Side-chain edits in a minibinder against a Micromonospora STAS domain

The binder covers a largely hydrophobic surface of helices and loops, flanked by polar and charged side chains, on a STAS domain-containing protein from Micromonospora. All structures and binding effects described here come from computational prediction, not from experiment.

Target sequence: MVEFSLTTRQGPVGPVIEVAGDLDMASAPQLRDRLLEVVEAGAGAVVVDLTQVGFVDSSGLGALVLAYKSLREREGWMGLAGVRQPVRKVFSITSVDRVIPLFETVREAEEASPAAVR

Starting binder, 68 residues: MSLEEEIEELLSEFSEEERKTLKSFFKERRKKFRKIFGSSSSADEAFLKYFVPHLRDIAFIRKYIRNL

Co-folded model of the target and the binder:
């Protein structure tokens, strides 16, 4: 089992938030706070790397949706990378994938960002 | 209304395939509760107290997203 962790790095289109472990009631507040911090600091595009995430409950979904809402209010963009099959079905059931685009990789998410330089 | 009845009412908003997926997805989490509490009524009650609010939240999130 992977211990929960968050890493923020700067990518070519904005911050990339790298998440590892489970996103549940114990960990979701850390993700929420980190996402809102980068949005409040003025990020116009955020990529969340979920490649190392094996489980998400409603607390984790809620953190992502709240950040999406905050970015939407600022005409910003959010993309999710590396969402694996068990978690991906929960995103589909909640329709979160209809408003927050999912990508296989961080690179693909960055290429799709409106802030991408062609 | 019992927790089990509330779960079935909340699940009625989802298709049969969606219900199967939700139950399967949380099956591993249910096993974790059984490890902590043993295979007892305490473990089942603890899991239901975890699962019911989660399922309510999933239904709420879906409704919120679909009304955007």

The binder's second helix lies against target Phe55, Val90 and Ile93, and its third runs from target Asp57 and Ser58 toward Val65 and Val99. Edited residues always belong to the binder. Each mutant is built on and compared with the parent, the best design so far.

Mutant 1 combines Phe26 to Tyr, Arg62 to Met and Ile65 to Val. Phe26 rests on target Phe55 and Asp57, Arg62 hydrogen-bonds to the target Ile93 backbone, and Ile65 meets target Ser95, Val96 and Val99. The mutant underperforms badly in silico. It has no reliable pose, so the cause cannot be traced.

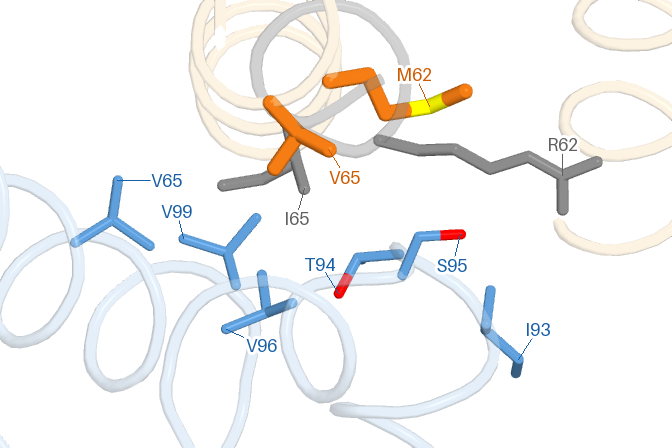
Ile65 to Val and Arg62 to Met near target Ile93, Thr94 and Val96, with old side chains gray, new ones orange and target residues blue. Dashes in these pictures mark polar contacts in a single prediction; the description keeps to bonds found in a majority of the models.

Mutant 2 makes His54 to Asn, Lys63 to Ala and Ile65 to Phe. His54 hydrogen-bonds to target Ser58, Lys63 has no lasting contact, and Ile65 lies on the target's Val96 and Val99 patch. The set is expected to enhance affinity and becomes the parent. Asn54 adds a hydrogen bond to the Ser58 backbone, while Phe65 also reaches target Val65, Tyr68 and Ile100. Either the extra bond or the wider hydrophobic cover could be responsible.

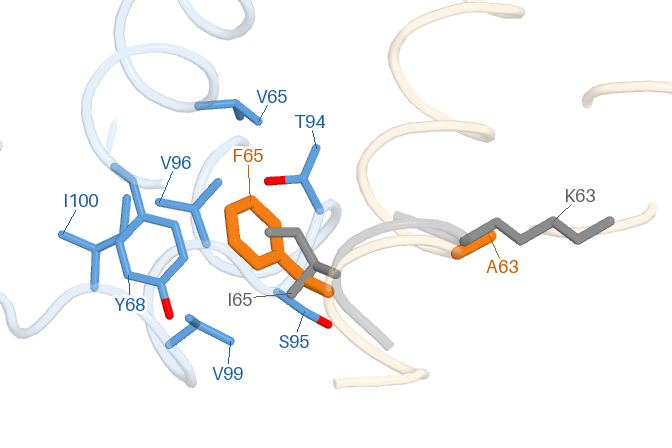
Ile65 to Phe and Lys63 to Ala, with target Val65, Tyr68, Val96, Val99 and Ile100.

Mutant 3 introduces Asp57 to Gly and Phe65 to Met. Binder Asp57 hydrogen-bonds to target Ser58, and Phe65 covers the patch just described. The pair outperforms in silico and is carried forward. Gly57 only grazes Ser58, and Met65 keeps the patch except Tyr68. The contacts do not explain the gain, though removing an acid near target Asp57 might ease repulsion.

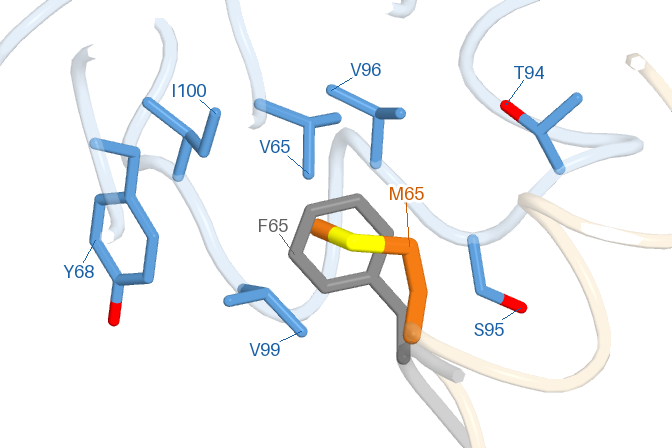
Phe65 to Met among target Val65, Tyr68, Val96, Val99 and Ile100.

Mutant 4 carries Phe25 to Met and Arg66 to Gln. Phe25 nestles among target Phe55, Val56, Pro86, Val87 and Val90, while Arg66 hydrogen-bonds to target Ser95 near the like-charged Arg98. The result is a predicted loss. Met25 retains only Phe55 and Val90, and Gln66 gives up the hydrogen bond. A flexible chain probably fills this hollow less well than a ring.

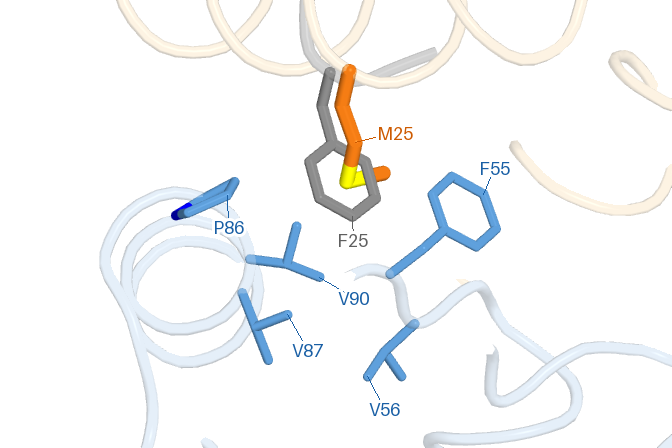
Phe25 to Met beside target Phe55, Val56, Pro86, Val87 and Val90.

Mutant 5 pairs Arg62 to His, at a position against target Thr94, with Arg66 to Glu, beside target Ser95 and Arg98. It is expected to reduce affinity sharply. No dependable pose emerges, so there is no sign of the salt bridge that Glu66 might have made with Arg98.

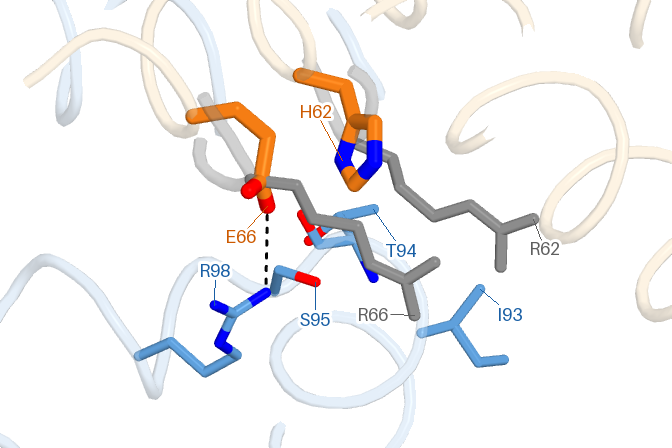
Arg62 to His and Arg66 to Glu near target Thr94, Ser95 and Arg98.

Mutant 6 has Ile36 to Arg, Ile61 to Phe and Met65 to Phe. Ile36 makes no stable contact, Ile61 touches target Leu61, and Met65 occupies the Val96 patch. Together they are predicted to be harmful. Phe61 spreads onto target Ser58, Gly62 and Val65, but Phe65 misses Ile100 and binder Tyr64 leaves target Val65. The bulkier ring at 61 may displace its neighbours.

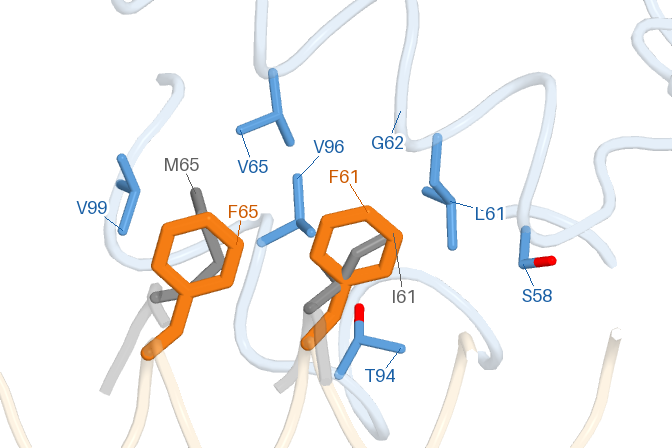
Met65 to Phe and Ile61 to Phe against target Leu61, Gly62, Val65 and Val96.

Mutant 7 combines Phe25 to Ile, Arg62 to Leu and Arg66 to Gly. The old residues contact the target's Phe55 hollow, Thr94 and Ser95, respectively. A large predicted loss follows, with no trustworthy pose. Losing the ring at 25 or placing flexible glycine at a helix end could each contribute.

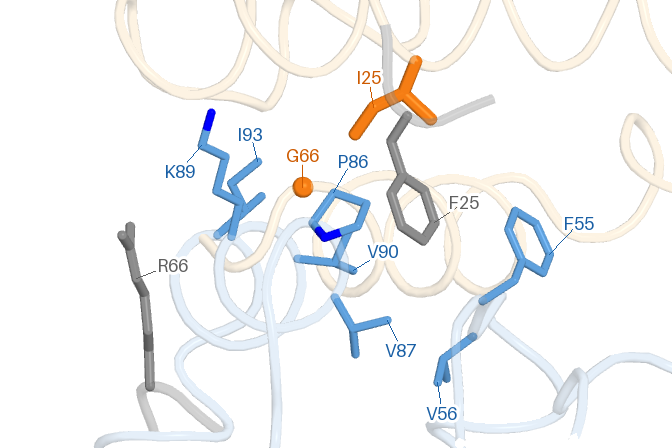
Phe25 to Ile and Arg66 to Gly, laid onto the parent's pose, with target Phe55, Val87 and Val90.

Mutant 8 makes Phe14 to Tyr, Asn54 to Tyr and Arg62 to Tyr. Phe14 touches target Ile93, Asn54 hydrogen-bonds to target Asp57 and Ser58, and Arg62 leans on target Thr94. It underperforms heavily in silico. The pose is uncertain, but tyrosine seems too long to reproduce the close bonds of Asn54.

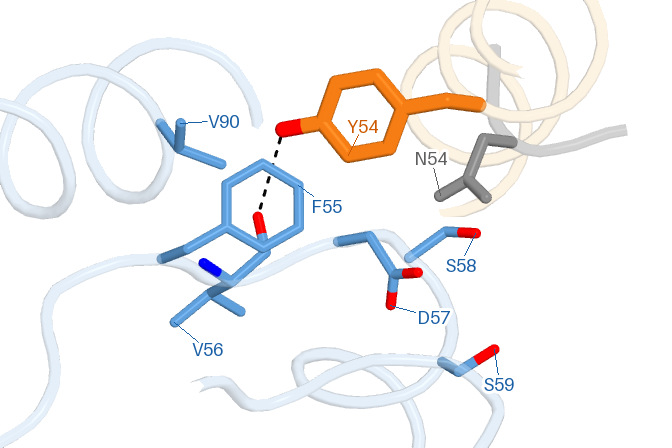
Asn54 to Tyr near target Asp57, Ser58 and Ser59.

Mutant 9 introduces Asn54 to Thr and Leu68 to Lys. Asn54 is bonded to target Asp57 and Ser58, and Leu68 lies on target Val99. These edits are predicted to be very harmful. Thr54 keeps only a backbone hydrogen bond with Ser58, Lys68 scarcely reaches Val99, and binder Met65 loses target Ile100. Both a polar anchor and a hydrophobic contact appear weakened.

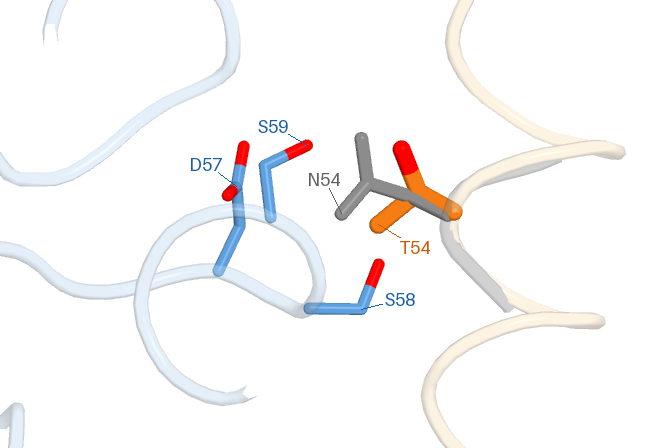
Asn54 to Thr beside target Asp57, Ser58 and Ser59.

Mutant 10 carries Pro53 to Ala and Arg62 to Leu. Pro53 just brushes target Ser58, and Arg62 sits against target Thr94. The outcome is a predicted gain, making this the new parent. Leu62 stays on Thr94, and binder Ile58 now joins it there. Alanine may steady the helix, and leucine may suit threonine's methyl group. Leu62 was also in mutant 7, which points to the other edits for that loss.

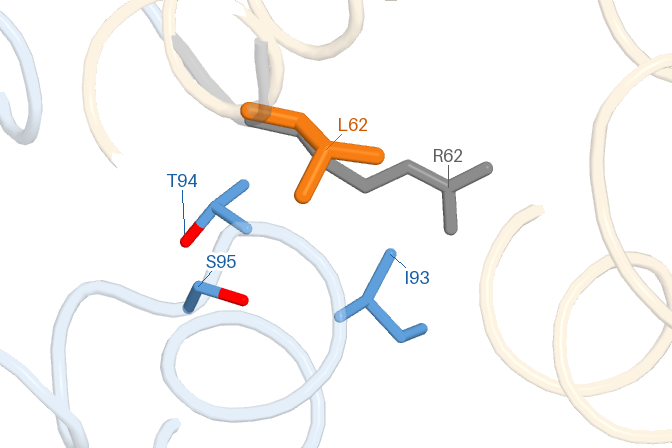
Arg62 to Leu near target Ile93, Thr94 and Ser95.

Mutant 11 has Phe25 to Ile, Met65 to Phe and Arg66 to Gly. Phe25 fills the target's Phe55 hollow, Met65 covers the Val96 patch and makes a backbone hydrogen bond with target Arg98, and Arg66 now only skims Arg98. The set is expected to reduce affinity greatly. Ile25 loses target Val56 and Val87, Phe65 gains Tyr68 and Ile100 but drops the bond, and Gly66 has no lasting contact. An underfilled hollow is again a plausible contributor.

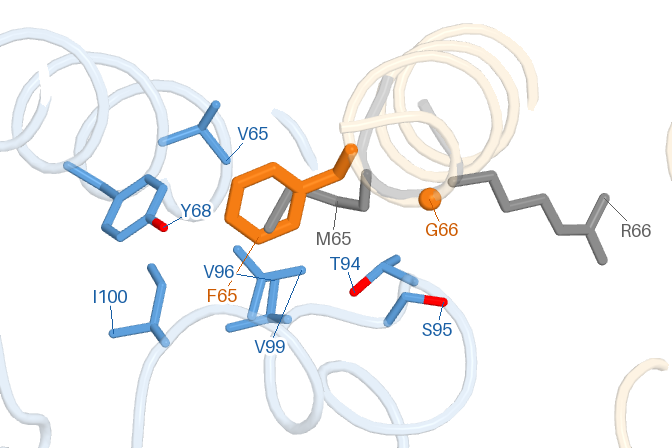
Met65 to Phe and Arg66 to Gly, with target Val65, Tyr68, Val96 and Ile100.

Mutant 12 pairs Ile61 to Phe with Arg66 to Gly. Ile61 touches target Leu61 and Thr94, and Arg66 lies at the fringe by target Arg98. The predicted loss is large. Phe61 trades Leu61 for target Val65 and Val96, while binder Met65 loses target Ser95 and binder Leu68 loses target Val99. Ring bulk, glycine flexibility or both may unsettle the helix end.

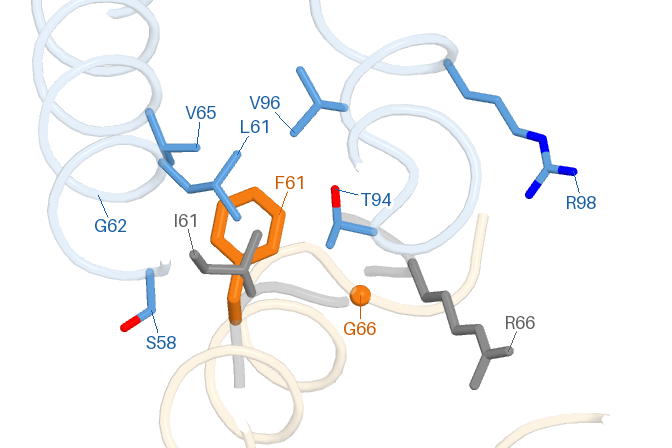
Ile61 to Phe and Arg66 to Gly near target Leu61, Val65, Thr94 and Arg98.

Mutant 13 combines Ile58 to Gln, on target Thr94, with Arg66 to Gly, at the edge of target Arg98. It underperforms by a wide margin in silico. Gln58 still meets Thr94, but binder Phe25 loses target Val56 and binder Asn54 no longer rests on target Asp57. A polar amide within the hydrophobic face may shift the fit.

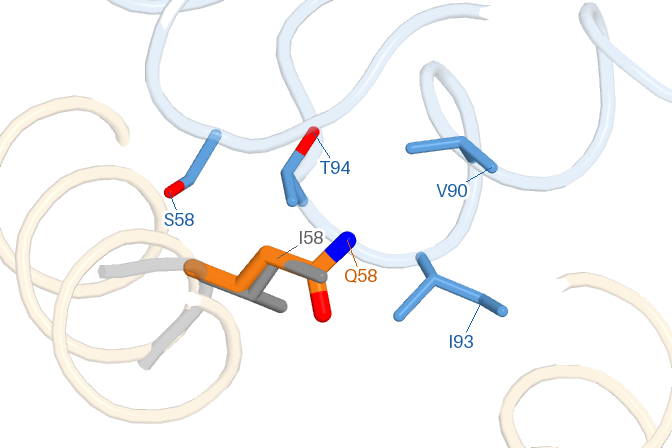
Ile58 to Gln among target Ser58, Val90, Ile93 and Thr94.

Mutant 14 makes Ile58 to Gln and Met65 to Phe, replacing residues on target Thr94 and the Val96 patch. The pair is predicted to be strongly harmful. Gln58 adds target Ser58 without forming a hydrogen bond, Phe65 lacks the bond to target Arg98, and binder Asn54 again eases off target Asp57. Burying an unpaired amide is a likely cost.

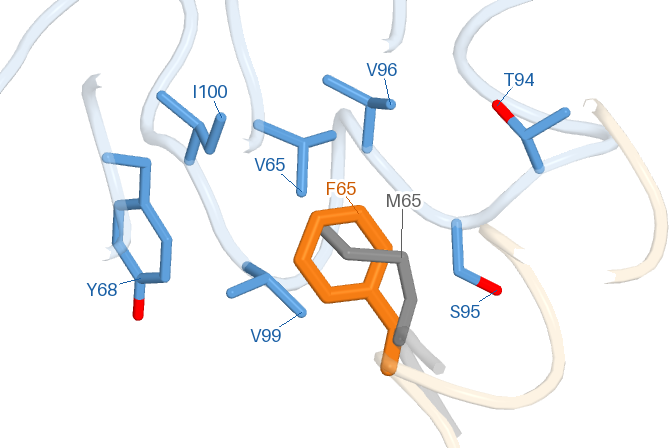
Met65 to Phe against target Val65, Ser95, Val96 and Val99.

Mutant 15 introduces Glu18 to Asp, Ile36 to Arg and Ile58 to Gln. Glu18 touches target Ile93, Ile36 has no regular partner, and Ile58 meets target Thr94. The combination is expected to reduce affinity severely. Asp18 forms a salt bridge with target Lys89, yet binder Phe25 loses target Phe55, Val56 and Val87. Gln58, shared with mutants 13 and 14, is the likeliest source of disturbance.

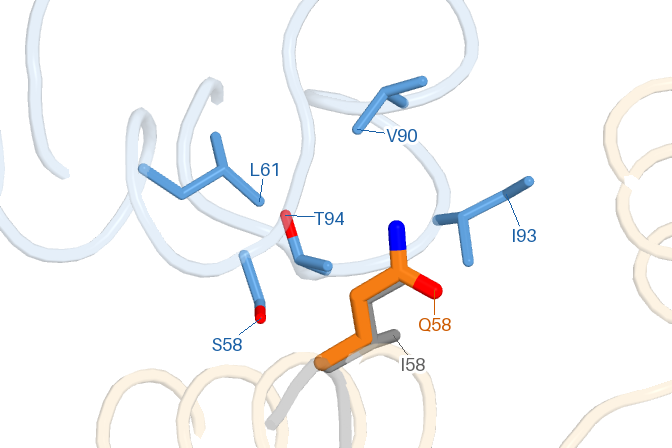
Ile58 to Gln near target Ser58, Leu61, Val90 and Thr94.

Mutant 16 carries Arg29 to Gln and Tyr64 to Lys. Arg29 forms salt bridges with target Asp22 and Asp24, and Tyr64 lies on target Val65. The edits are predicted to be harmless but bring no gain, so the parent stays. Gln29 keeps only target Phe55, and Lys64 sits near the like-charged target Lys69. The lost salt bridges may be worth little because water competes for charges at the rim.

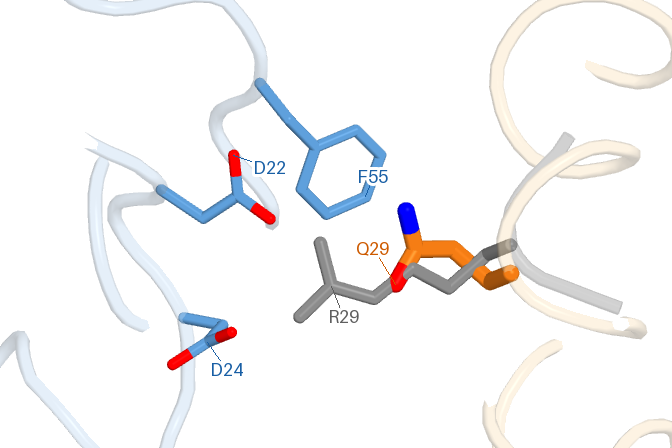
Arg29 to Gln beside target Asp22, Asp24 and Phe55.

Mutant 17 has Ala59 to Leu and Met65 to Phe. Ala59 has no persistent contact, and Met65 holds the target's Val96 patch and Arg98. Predicted affinity is essentially unchanged, and the parent is retained. Leu59 also finds no partner, while Phe65 keeps the patch, adds target Thr94 and drops the Arg98 bond. Phe65 thus seems tolerated, suggesting that its companion edits drove the losses in mutants 6, 11 and 14.

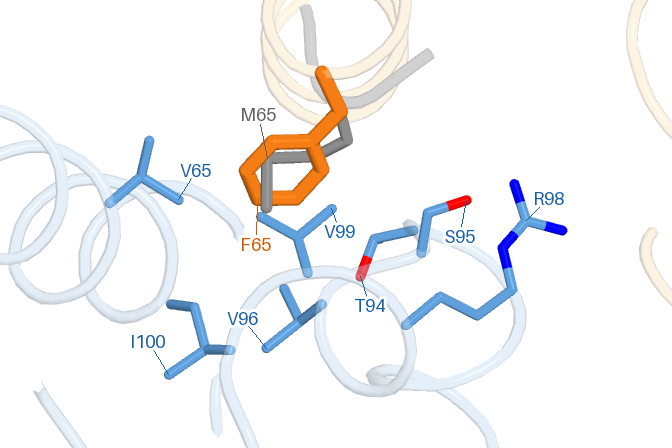
Met65 to Phe among target Val65, Thr94, Val96, Arg98 and Val99.

The best design overall is mutant 10, which far outperforms the start in silico and has a confidently modelled interface. Relative to the start it carries Pro53 to Ala, His54 to Asn, Asp57 to Gly, Arg62 to Leu, Lys63 to Ala and Ile65 to Met.

Final binder: MSLEEEIEELLSEFSEEERKTLKSFFKERRKKFRKIFGSSSSADEAFLKYFVANLRGIAFILAYMRNL

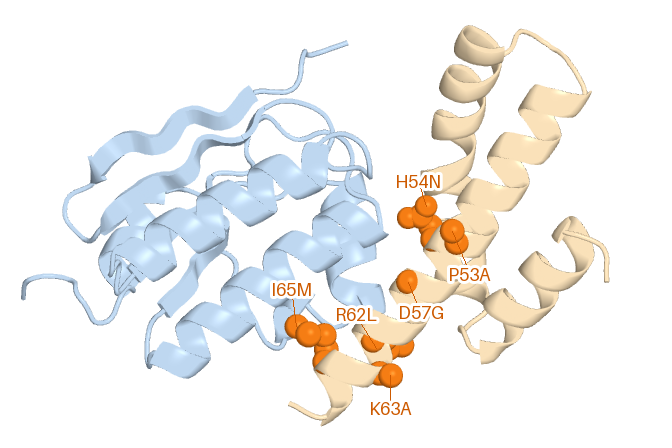
The whole final complex, with the target pale blue, the binder pale orange and side chains that differ from the start as orange spheres.

Although no edit was tried alone, the predictions favor a hydrophobic face with a compact polar anchor. They favor binder Phe25 in the hollow between target Phe55 and Val90, and Asn54 hydrogen-bonded to target Ser58. Along target Leu61 and Thr94 they favor aliphatic side chains, namely Ile58, Ile61 and Leu62. The patch of target Val65, Val96 and Val99 suits Met or Phe at binder position 65, with Leu68 alongside. The salt bridges of binder Arg29 appear dispensable.

The binder changes to avoid are losing the ring at 25, Thr or Tyr at 54, Gln at 58 and Phe at 61. Arg66 is also best kept despite its slight contact, since every mutant that replaces it is a predicted loss.